# Antibody mutations against a bacterial phosphocarrier protein

A methionine on a helix of the bacterial phosphocarrier protein lies at the centre of this site, met by both the heavy and light chains of the starting antibody Fv. All structures here are predicted, and each mutation's effect comes from comparing modelled interfaces, not from measurement.

Target: MLEQDIVVSNRLGLHARASAKLVQLVSRFKSGVWLLNKGREVNAQSIMGVMMLAAGMGTSLTVRADGPDEVDALAAVIDLFNRKFDEGA

Starting design: VH: QVQLVQSGAEVKKPGSSVKVSCKASGYTSWDILFHWVRQAPGQGLEWIGVILMLNSDDAYNQKFKGRATITADKSTSTAYMELSSLRSEDTAVYYCARHVQTVERDGKENYVWGQGTLVTVSS VL: QIQLTQSPSSLSASVGDRVTITCSASSSISDVYWYQQKPGKAPKAWIYKASNLESGVPSRFSGSGSGTDYTLTISSLQPEDFATYYCQQGQYLPFTFGGGTKVEIK

Folding the sequences together gives this model.
């Protein structure tokens, strides 16, 4: 089990399109992935859960990955956030 | 106890638009997802889209791209779905459904459906 | 988009029968939701996250499955259980429903 903090850096935050990209990414791995914010824990395979976080730009999250490919899963998720979900801003 | 009350049945001509409302009563939170689903006579259920009441973040079934618009009014606790360029195959009962998930690790999910709004499209 | 195939599309059964309904996804998903719908009524939430009964759902109902294959089982069918049951996935956009399984009295 691995955890790493990240800050939402895309302008629109975890809006529906970004949430869909996250769900699609994490579903390619065998590890479970969760997003943690202010005592809320959301399964990153749940688009509805991710949307309900309503995490805007500047929000701090903890990403948790747990499973056989957890290193690769965590790295991929962090990369997606760092690329701002490919939204340019 | 939460209830969803939808606007009344409508009869529309092809090429026109319809706007269906869904008012939530007994609810005090805006971090709730409202879904729109339709059911053609004798058919199954088809998802149209969803909106988060809190910030109007929305998503649509691509099948309805450019025709469906989902909006929300927090001040009245009401969600809306407008469908334009109506065709006979849009004849259906249109449902709203409220999804609430608690923020706990194994959060309970709660689903409540409106009574449905029949939209008939005929010339 | 994820296609959900329910089987059978309809069935006739007697009170007291064990009934099993299947929902097969075109690719792996993590959870399925089940709804009960009676004629002329809105669907009712029945099972969430594949196996969790909604409040007020009788214990004769159960759900199971993972990946592509999910089931809803009624251990001893009662008169009030005659309805259409739908599965749904809510993981990938667009959200999709199975075609429904109509349970009729024999």
């Amino acid at each position: 089990m691995l955890e790493q903090d990240i800050v939402v850096s895309n302008r629109l935050g975890l809006h529906a399109r970004a949430s869909a990209k996250l769900v699609q990414l994490v579903s390619r791995f065998k590890s479970g992935v969760w997003l943690l914010n202010k005592g809320r824990e959301v399964n990153a395979q749940s688009i509805m859960g991710v949307m309900m976080l309503a995490a805007g730009m500047g929000t701090s999250l903890t990403v948790r990955a747990d499973g056989p490919d957890e290193v690769d899963a965590l790295a991929a998720v962090i990369d997606l956030f760092n690329r701002k979900f490919d939204e340019g801003a | 106890q939460v209830q969803l009350v939808q606007s009344g049945a409508e009869v529309k001509k092809p090429g026109s638009s319809v706007k269906v409302s869904c008012k939530a009563s007994g609810y005090t939170s805006w971090d709730i997802l409202f879904h729109w689903v339709r059911q053609a006579p004798g058919q199954g259920l088809e998802w149209i889209g969803v909106i988060l009441m809190l910030n109007s973040d929305d998503a649509y079934n691509q099948k309805f791209k450019g025709r469906a618009t989902i909006t929300a009014d927090k001040s009245t606790s009401t969600a809306y779905m407008e469908l334009s360029s109506l065709r006979s195959e849009d004849t259906a009962v249109y449902y709203c459904a409220r999804h609430v998930q608690t923020v706990e690790r194994d959060g309970k999910e709660n689903y409540v459906w409106g009574q449905g709004t029949l939209v008939t499209v005929s010339s | 988009q994820i296609q959900l195939t329910q089987s059978p599309s309809s069935l006739s059964a007697s009170v007291g029968d064990r009934v099993t309904i299947t929902c097969s996804a075109s690719s792996s998903i993590s959870d399925v939701y089940w709804y009960q719908q009676k004629p002329g009524k809105a669907p009712k939430a029945w099972i969430y996250k594949a196996s969790n009964l909604e409040s007020g759902v009788p214990s004769r109902f159960s759900g199971s499955g993972s990946g592509t294959d999910y089931t809803l089982t009624i251990s001893s069918l009662q008169p009030e259980d005659f309805a259409t049951y739908y599965c749904q996935q809510g993981q990938y956009l667009p959200f999709t429903f199975g075609g429904g399984t109509k349970v009729e009295i024999k």

Numbering is sequential along each chain, and binder residues are marked heavy or light. Each mutant is built on and compared with the reference, the best design so far.

## Isoleucine in place of heavy Asp57, asparagine in place of heavy Asp58

Introducing these CDR-H2 mutations greatly decreases predicted affinity. In the reference, heavy Asp57 rests against target His15 and Ala16 and hydrogen-bonds to the latter's backbone, while heavy Asp58 only grazes that alanine. Isoleucine cannot make the side-chain bond, but the mutant has no reliable pose, and neither mutation can be blamed alone.

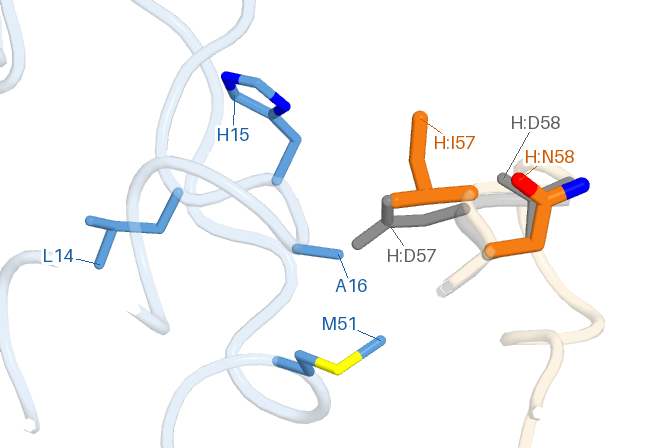
Heavy Ile57 and Asn58 are overlaid near target His15, Ala16 and Met51, with old side chains gray, new ones orange and target residues blue. Dashes in these pictures mark polar contacts in a single prediction; a bond that most other predictions lack is treated as absent in the text.

## Phenylalanine in place of light Tyr92

Versus the reference, this mutant is predicted to bind better. The CDR-L3 tyrosine lies against target Val23 and hydrogen-bonds to target Ser27. Phenylalanine gives up the hydroxyl and packs along target Val23, Gln24 and Ser27, suggesting that this helix face rewards a close-fitting ring more than a polar bond. The mutation is carried forward.

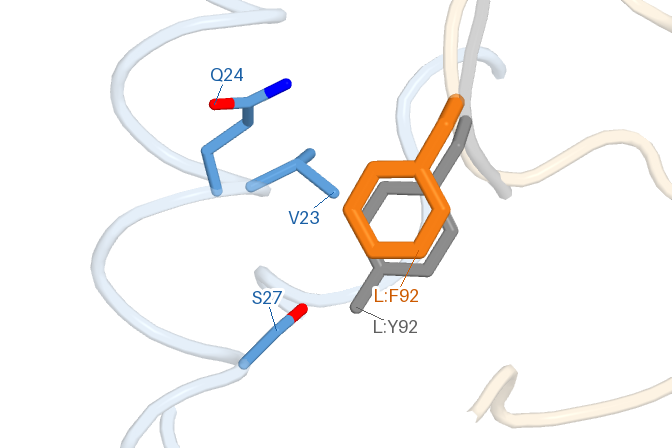
Phenylalanine replaces light Tyr92 beside target Val23, Gln24 and Ser27.

## Isoleucine in place of heavy Asn55, alanine in place of heavy Arg105

This pair sharply weakens predicted binding. Heavy Asn55 in CDR-H2 hardly reaches target Ala54, whereas heavy Arg105 in CDR-H3 leans on target Trp34 and forms a salt bridge with target Glu41. Alanine offers neither reach nor charge, which may outweigh any relief of repulsion from target Arg64. The mutant cannot be placed confidently, so the cause stays uncertain.

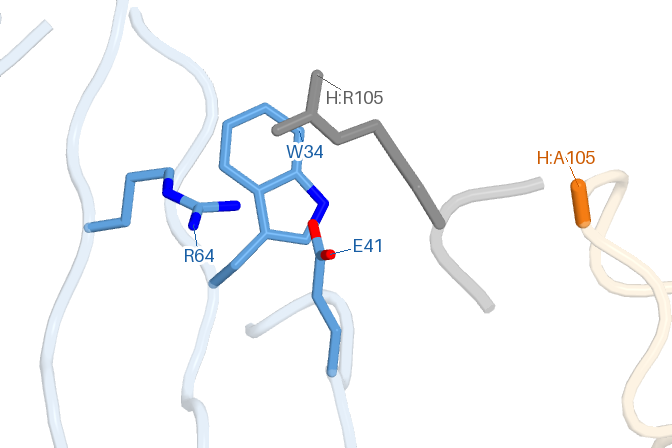
Alanine is overlaid on heavy Arg105 near target Trp34, Glu41 and Arg64.

## Isoleucine in place of heavy Gln101, phenylalanine in place of heavy Val103, leucine in place of light Phe95

This triple mutant is expected to bind far more avidly than the reference. In CDR-H3, heavy Ile101 keeps the glutamine's contact with target Met52 and adds target Met48. Heavy Phe103 retains the valine's contact with target Arg40 and backbone bond to target Glu41, and also reaches target Val42 and Met52. Light Leu95 stays on target Met48 but releases target Ile47.

Elsewhere, heavy His35 and Val50 close on target Met48, and heavy Arg105 loses its salt bridge to target Glu41 while gaining a backbone hydrogen bond with target Trp34. Better burial of the two methionines plausibly explains the gain, though no single mutation can take the credit. All three are carried forward.

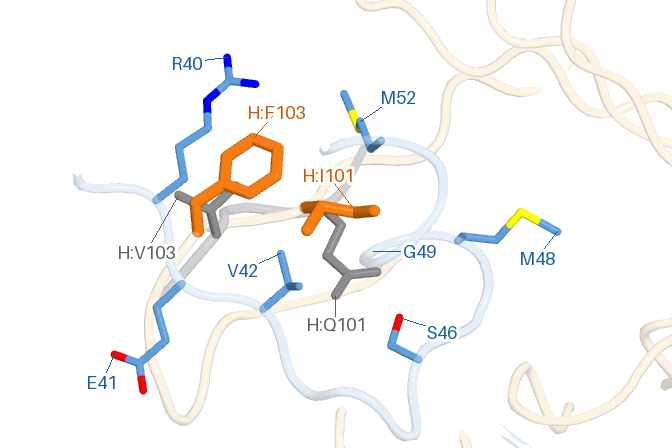
Heavy Phe103 and Ile101 replace valine and glutamine near target Arg40, Val42, Met48 and Met52.

## Glutamate in place of heavy Thr102, lysine in place of heavy Glu104, glycine in place of light Leu95

Applied together, these mutations yield a binder predicted to be about equivalent to the reference, which stays. Heavy position 102 only brushes target Glu41 either way. Heavy position 104 bonds to that residue backbone to backbone, which may explain why charge reversal is tolerated. Glycine drops the leucine's contact with target Met48, and heavy Arg105 loses its bond to target Trp34, while light Ser30 gains one to target Gln45. Gains and losses may cancel.

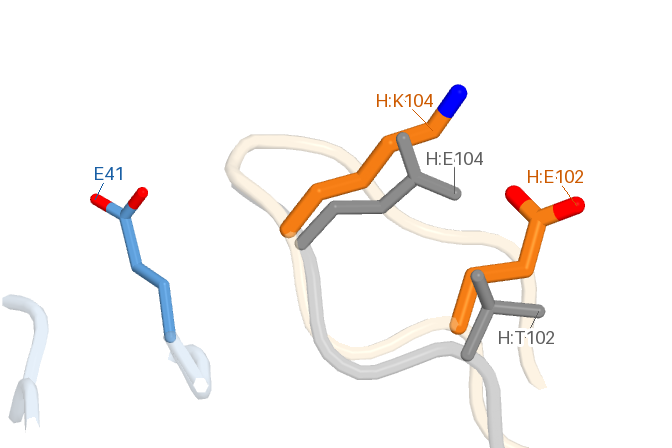
Heavy Lys104 and Glu102 replace glutamate and threonine beside target Glu41.

## Isoleucine in place of heavy Arg105

With this isoleucine, the modelled binder is likely poorer than the reference. The arginine packs against target Trp34, shares a backbone hydrogen bond with it and now forms a salt bridge with target Asp66. Isoleucine meets only target Glu41, and heavy Phe103 and Glu104 lose their backbone bonds to that residue. The long, charged side chain seems to hold CDR-H3 against the target's strand, and it is retained.

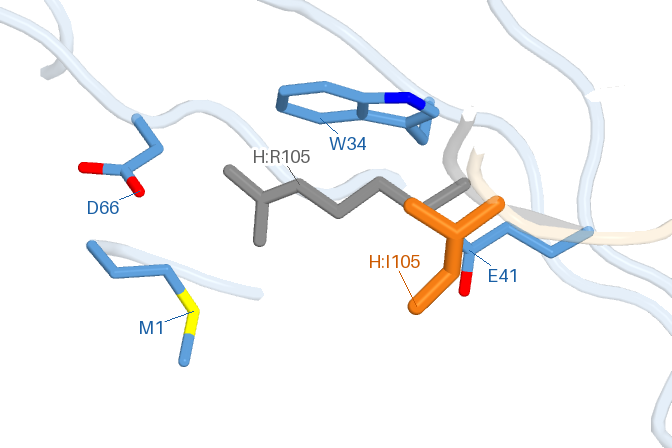
Isoleucine replaces heavy Arg105 near target Trp34, Glu41 and Asp66.

## Valine in place of both heavy Leu54 and heavy Phe103

Introducing both valines greatly decreases computed affinity, and the pose shifts. Heavy position 103 leaves target Arg40, Val42 and Met52 for target Lys21 and Leu25, and the CDR-H3 bonds to target Glu41 and Trp34 disappear. Heavy position 54 remains marginal, moving from target Ala54 to Ser27. Losing the ring may loosen an anchor, but the starting design holds its site with heavy Val103, so that alone cannot explain the shift.

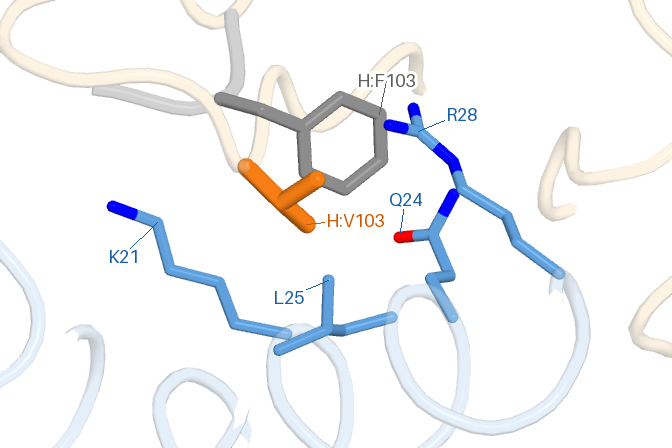
An overlay shows valine replacing heavy Phe103, with target Lys21, Gln24, Leu25 and Arg28.

## Alanine in place of heavy Asp58

Versus the reference, this mutant is predicted to bind far worse, and no dependable pose emerges. The aspartate only skims target Ala16, so its contacts do not explain the loss. It may instead support the shape of CDR-H2.

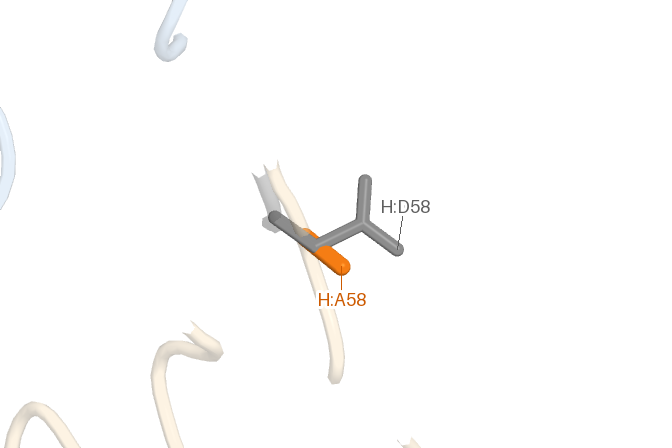
Alanine is overlaid on heavy Asp58, with no target residue close enough to draw.

## Histidine in place of light Gln91

This CDR-L3 mutation severely weakens predicted binding. Glutamine hydrogen-bonds to target Ser27. With histidine the antibody docks differently, and the new residue touches target Leu12 and bonds to target His15, Ala16 and Arg17. The rigid ring may fit the original interface poorly, and its new contacts apparently do not compensate.

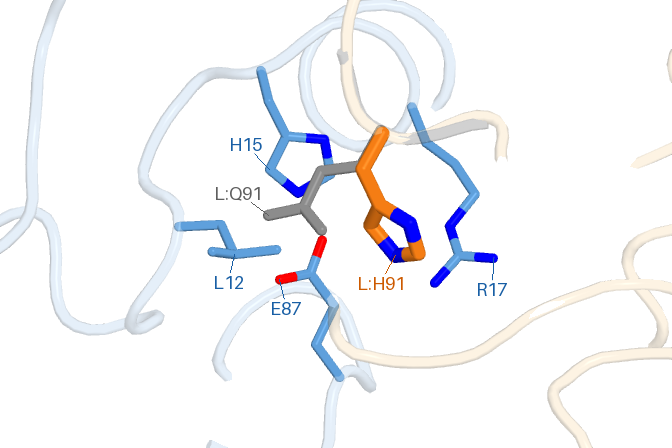
An overlay shows histidine replacing light Gln91, with target Leu12, His15 and Arg17.

## Leucine in place of heavy Asp57, threonine in place of light Gln91

This double mutant is expected to bind less avidly than the reference. Leucine keeps target His15 and, along with heavy Ala59, picks up target Met51, but forfeits the bond to the backbone of target Ala16. The shorter threonine loses the bond to target Ser27 and merely brushes target Val23, Gln45 and Ile47, while light Phe92 slips off target Val23. The added hydrophobic contact seems not to repay these losses, though either mutation could be responsible.

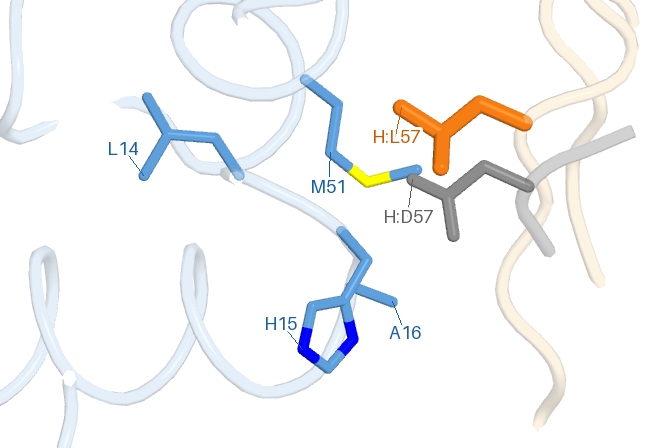
Leucine replaces heavy Asp57 near target His15, Ala16 and Met51.

## Alanine in place of heavy Asp58, glutamine in place of heavy Ile101, leucine in place of heavy Phe103

Applied to the reference, these mutations yield a much looser predicted binder in a different pose. Both CDR-H3 positions abandon target Met52: glutamine goes to target Lys21 and Gln24, and leucine to target Lys21, Leu25 and Arg28. Alanine scarcely meets target Met48. Poorer methionine cover may contribute, but the alanine is already very damaging alone.

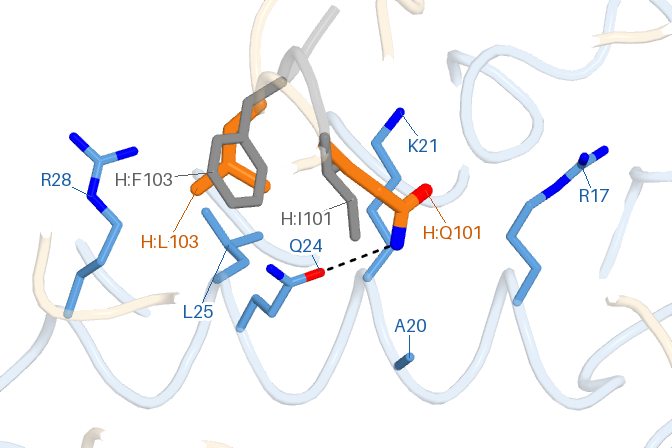
An overlay shows the mutations to heavy Leu103 and Gln101, with target Lys21, Gln24, Leu25 and Arg28.

## Asparagine in place of heavy Leu52, leucine in place of heavy Phe103, lysine in place of light Ser30

With these mutations, the modelled binder is likely far poorer than the reference. It docks differently, with heavy Leu103 again on target Lys21, Leu25 and Arg28. Heavy position 52 swaps faint contact around target Met52 for a bond to the backbone of target Gln45, and light position 30 moves from that glutamine to target Glu87. Less hydrophobic surface facing target Met52 is a plausible cause, though it is not isolated.

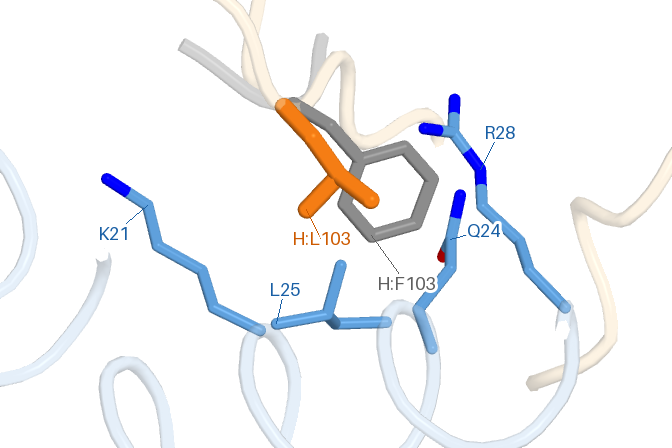
An overlay shows leucine replacing heavy Phe103, with target Lys21, Leu25 and Arg28.

## Valine in place of heavy His99, tyrosine in place of both heavy Arg105 and light Phe92

Introducing these three greatly decreases predicted affinity and leaves no trustworthy pose. They alter the partners of target Met48, Asp66 and Ser27, respectively. Tyrosine cannot reproduce the arginine's salt bridge and is already the less favored ring at light position 92. The valine's share is unknown.

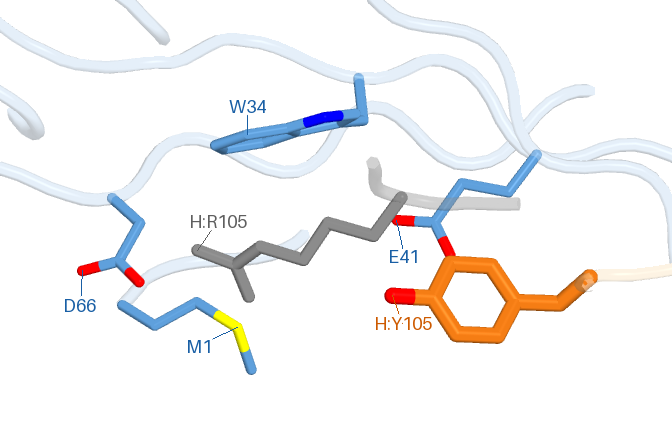
Tyrosine is overlaid on heavy Arg105 near target Trp34, Glu41 and Asp66.

## Leucine in place of light Gln91

This mutation strongly weakens computed binding. Leucine cannot hydrogen-bond to target Ser27 as glutamine does, and it lands on target His15 in another pose. Since mutants with histidine or threonine also fall behind, glutamine's combination of length, flexibility and polarity may matter here.

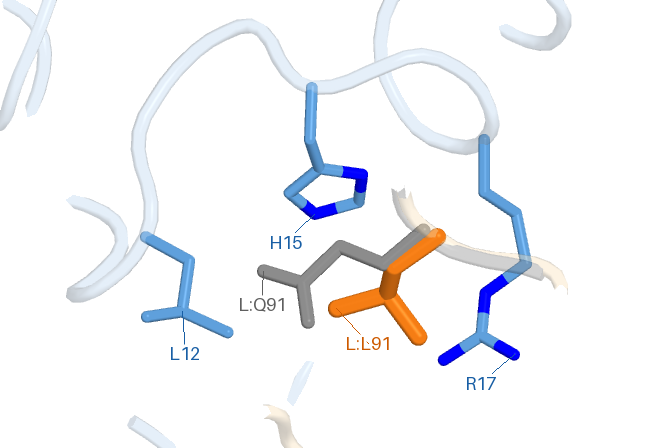
An overlay shows leucine replacing light Gln91, with target Leu12, His15 and Arg17.

## Alanine in place of heavy Glu109

This CDR-H3 mutation has essentially no effect on predicted binding, and the reference stays. The glutamate's hydrogen bond to target Ser46 goes, as do those from heavy Arg105 to target Trp34 and from light Gln91 to target Ser27. Light Ser30 gains one to target Gln45. The glutamate thus looks dispensable, and the value of light Gln91 probably extends beyond its one bond.

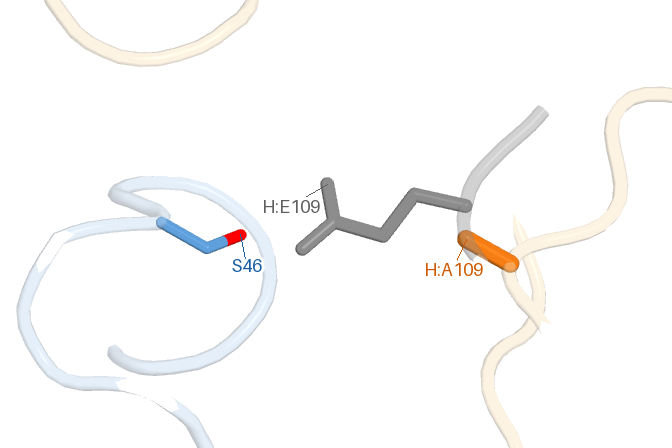
Alanine replaces heavy Glu109 beside target Ser46.

## Phenylalanine in place of heavy Leu52, histidine in place of heavy Glu109

This double mutant is expected to bind more avidly than the reference. Where leucine only skirts target Met51, Met52 and Ala54, phenylalanine settles against target Met52. Histidine keeps just a slight touch on target Ser46. Heavy Asp57 gains target Met51 and light Ser30 bonds to target Gln45, while heavy Ile101 leaves target Met48 and light Gln91 loses its bond. Aromatic rings pair well with methionine, making phenylalanine a plausible contributor, though it is not tested alone. Both mutations are kept.

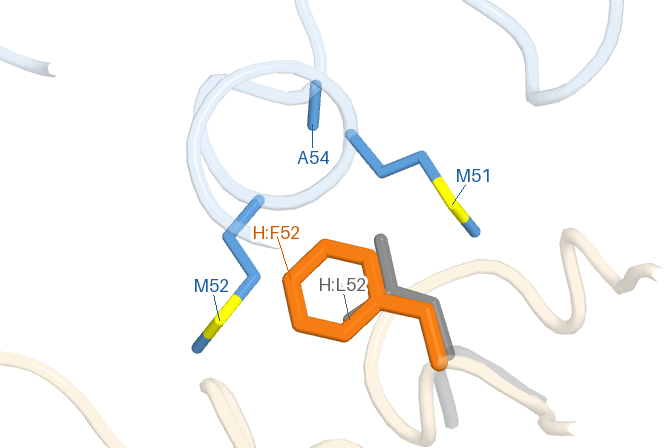
Phenylalanine replaces heavy Leu52 near target Met51, Met52 and Ala54.

## What the target asks of a binder

That last mutant is the best overall, with a confidently modelled interface and far better predicted binding than the start. It carries heavy Phe52, Ile101, Phe103 and His109, with light Phe92 and Leu95.

Final design: VH: QVQLVQSGAEVKKPGSSVKVSCKASGYTSWDILFHWVRQAPGQGLEWIGVIFMLNSDDAYNQKFKGRATITADKSTSTAYMELSSLRSEDTAVYYCARHVITFERDGKHNYVWGQGTLVTVSS VL: QIQLTQSPSSLSASVGDRVTITCSASSSISDVYWYQQKPGKAPKAWIYKASNLESGVPSRFSGSGSGTDYTLTISSLQPEDFATYYCQQGQFLPLTFGGGTKVEIK

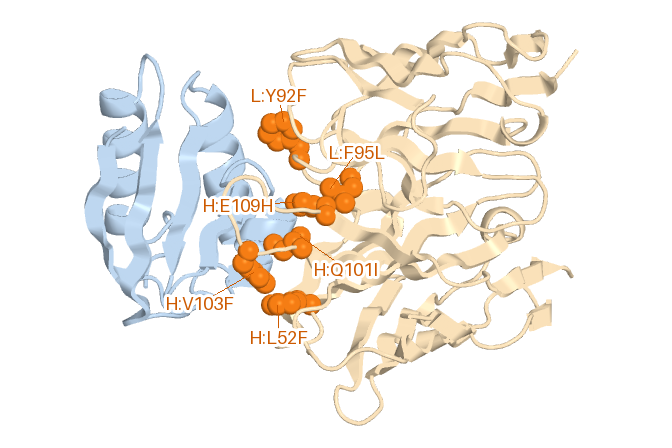
The final complex shows the target in pale blue, the binder in pale orange and side chains that differ from the start as orange spheres.

The predictions favor enclosing both central methionines in aliphatic and aromatic side chains. Heavy Leu33, His35, Val50 and His99 and light Leu95 surround target Met48, while heavy Leu33, Phe52, Ile101 and Phe103 cover target Met52. Alongside, they favor phenylalanine over tyrosine at light position 92, with light Leu93 lying on target Ile47.

At the rim, the favored designs pair the CDR-H3 backbone with target Glu41, reach target Trp34 and Asp66 with the long, positive heavy Arg105, and offer heavy Asp57 as an acceptor to the backbone of target Ala16. Heavy positions 102, 104 and 109 appear more tolerant.

The predictions argue against replacing heavy Asp58 or light Gln91, however modest their contacts look, and against uncharged residues at heavy position 105. Hydrophobic residues at heavy position 57 and smaller ones at heavy position 103 also fare poorly, though only combined mutations support that caution.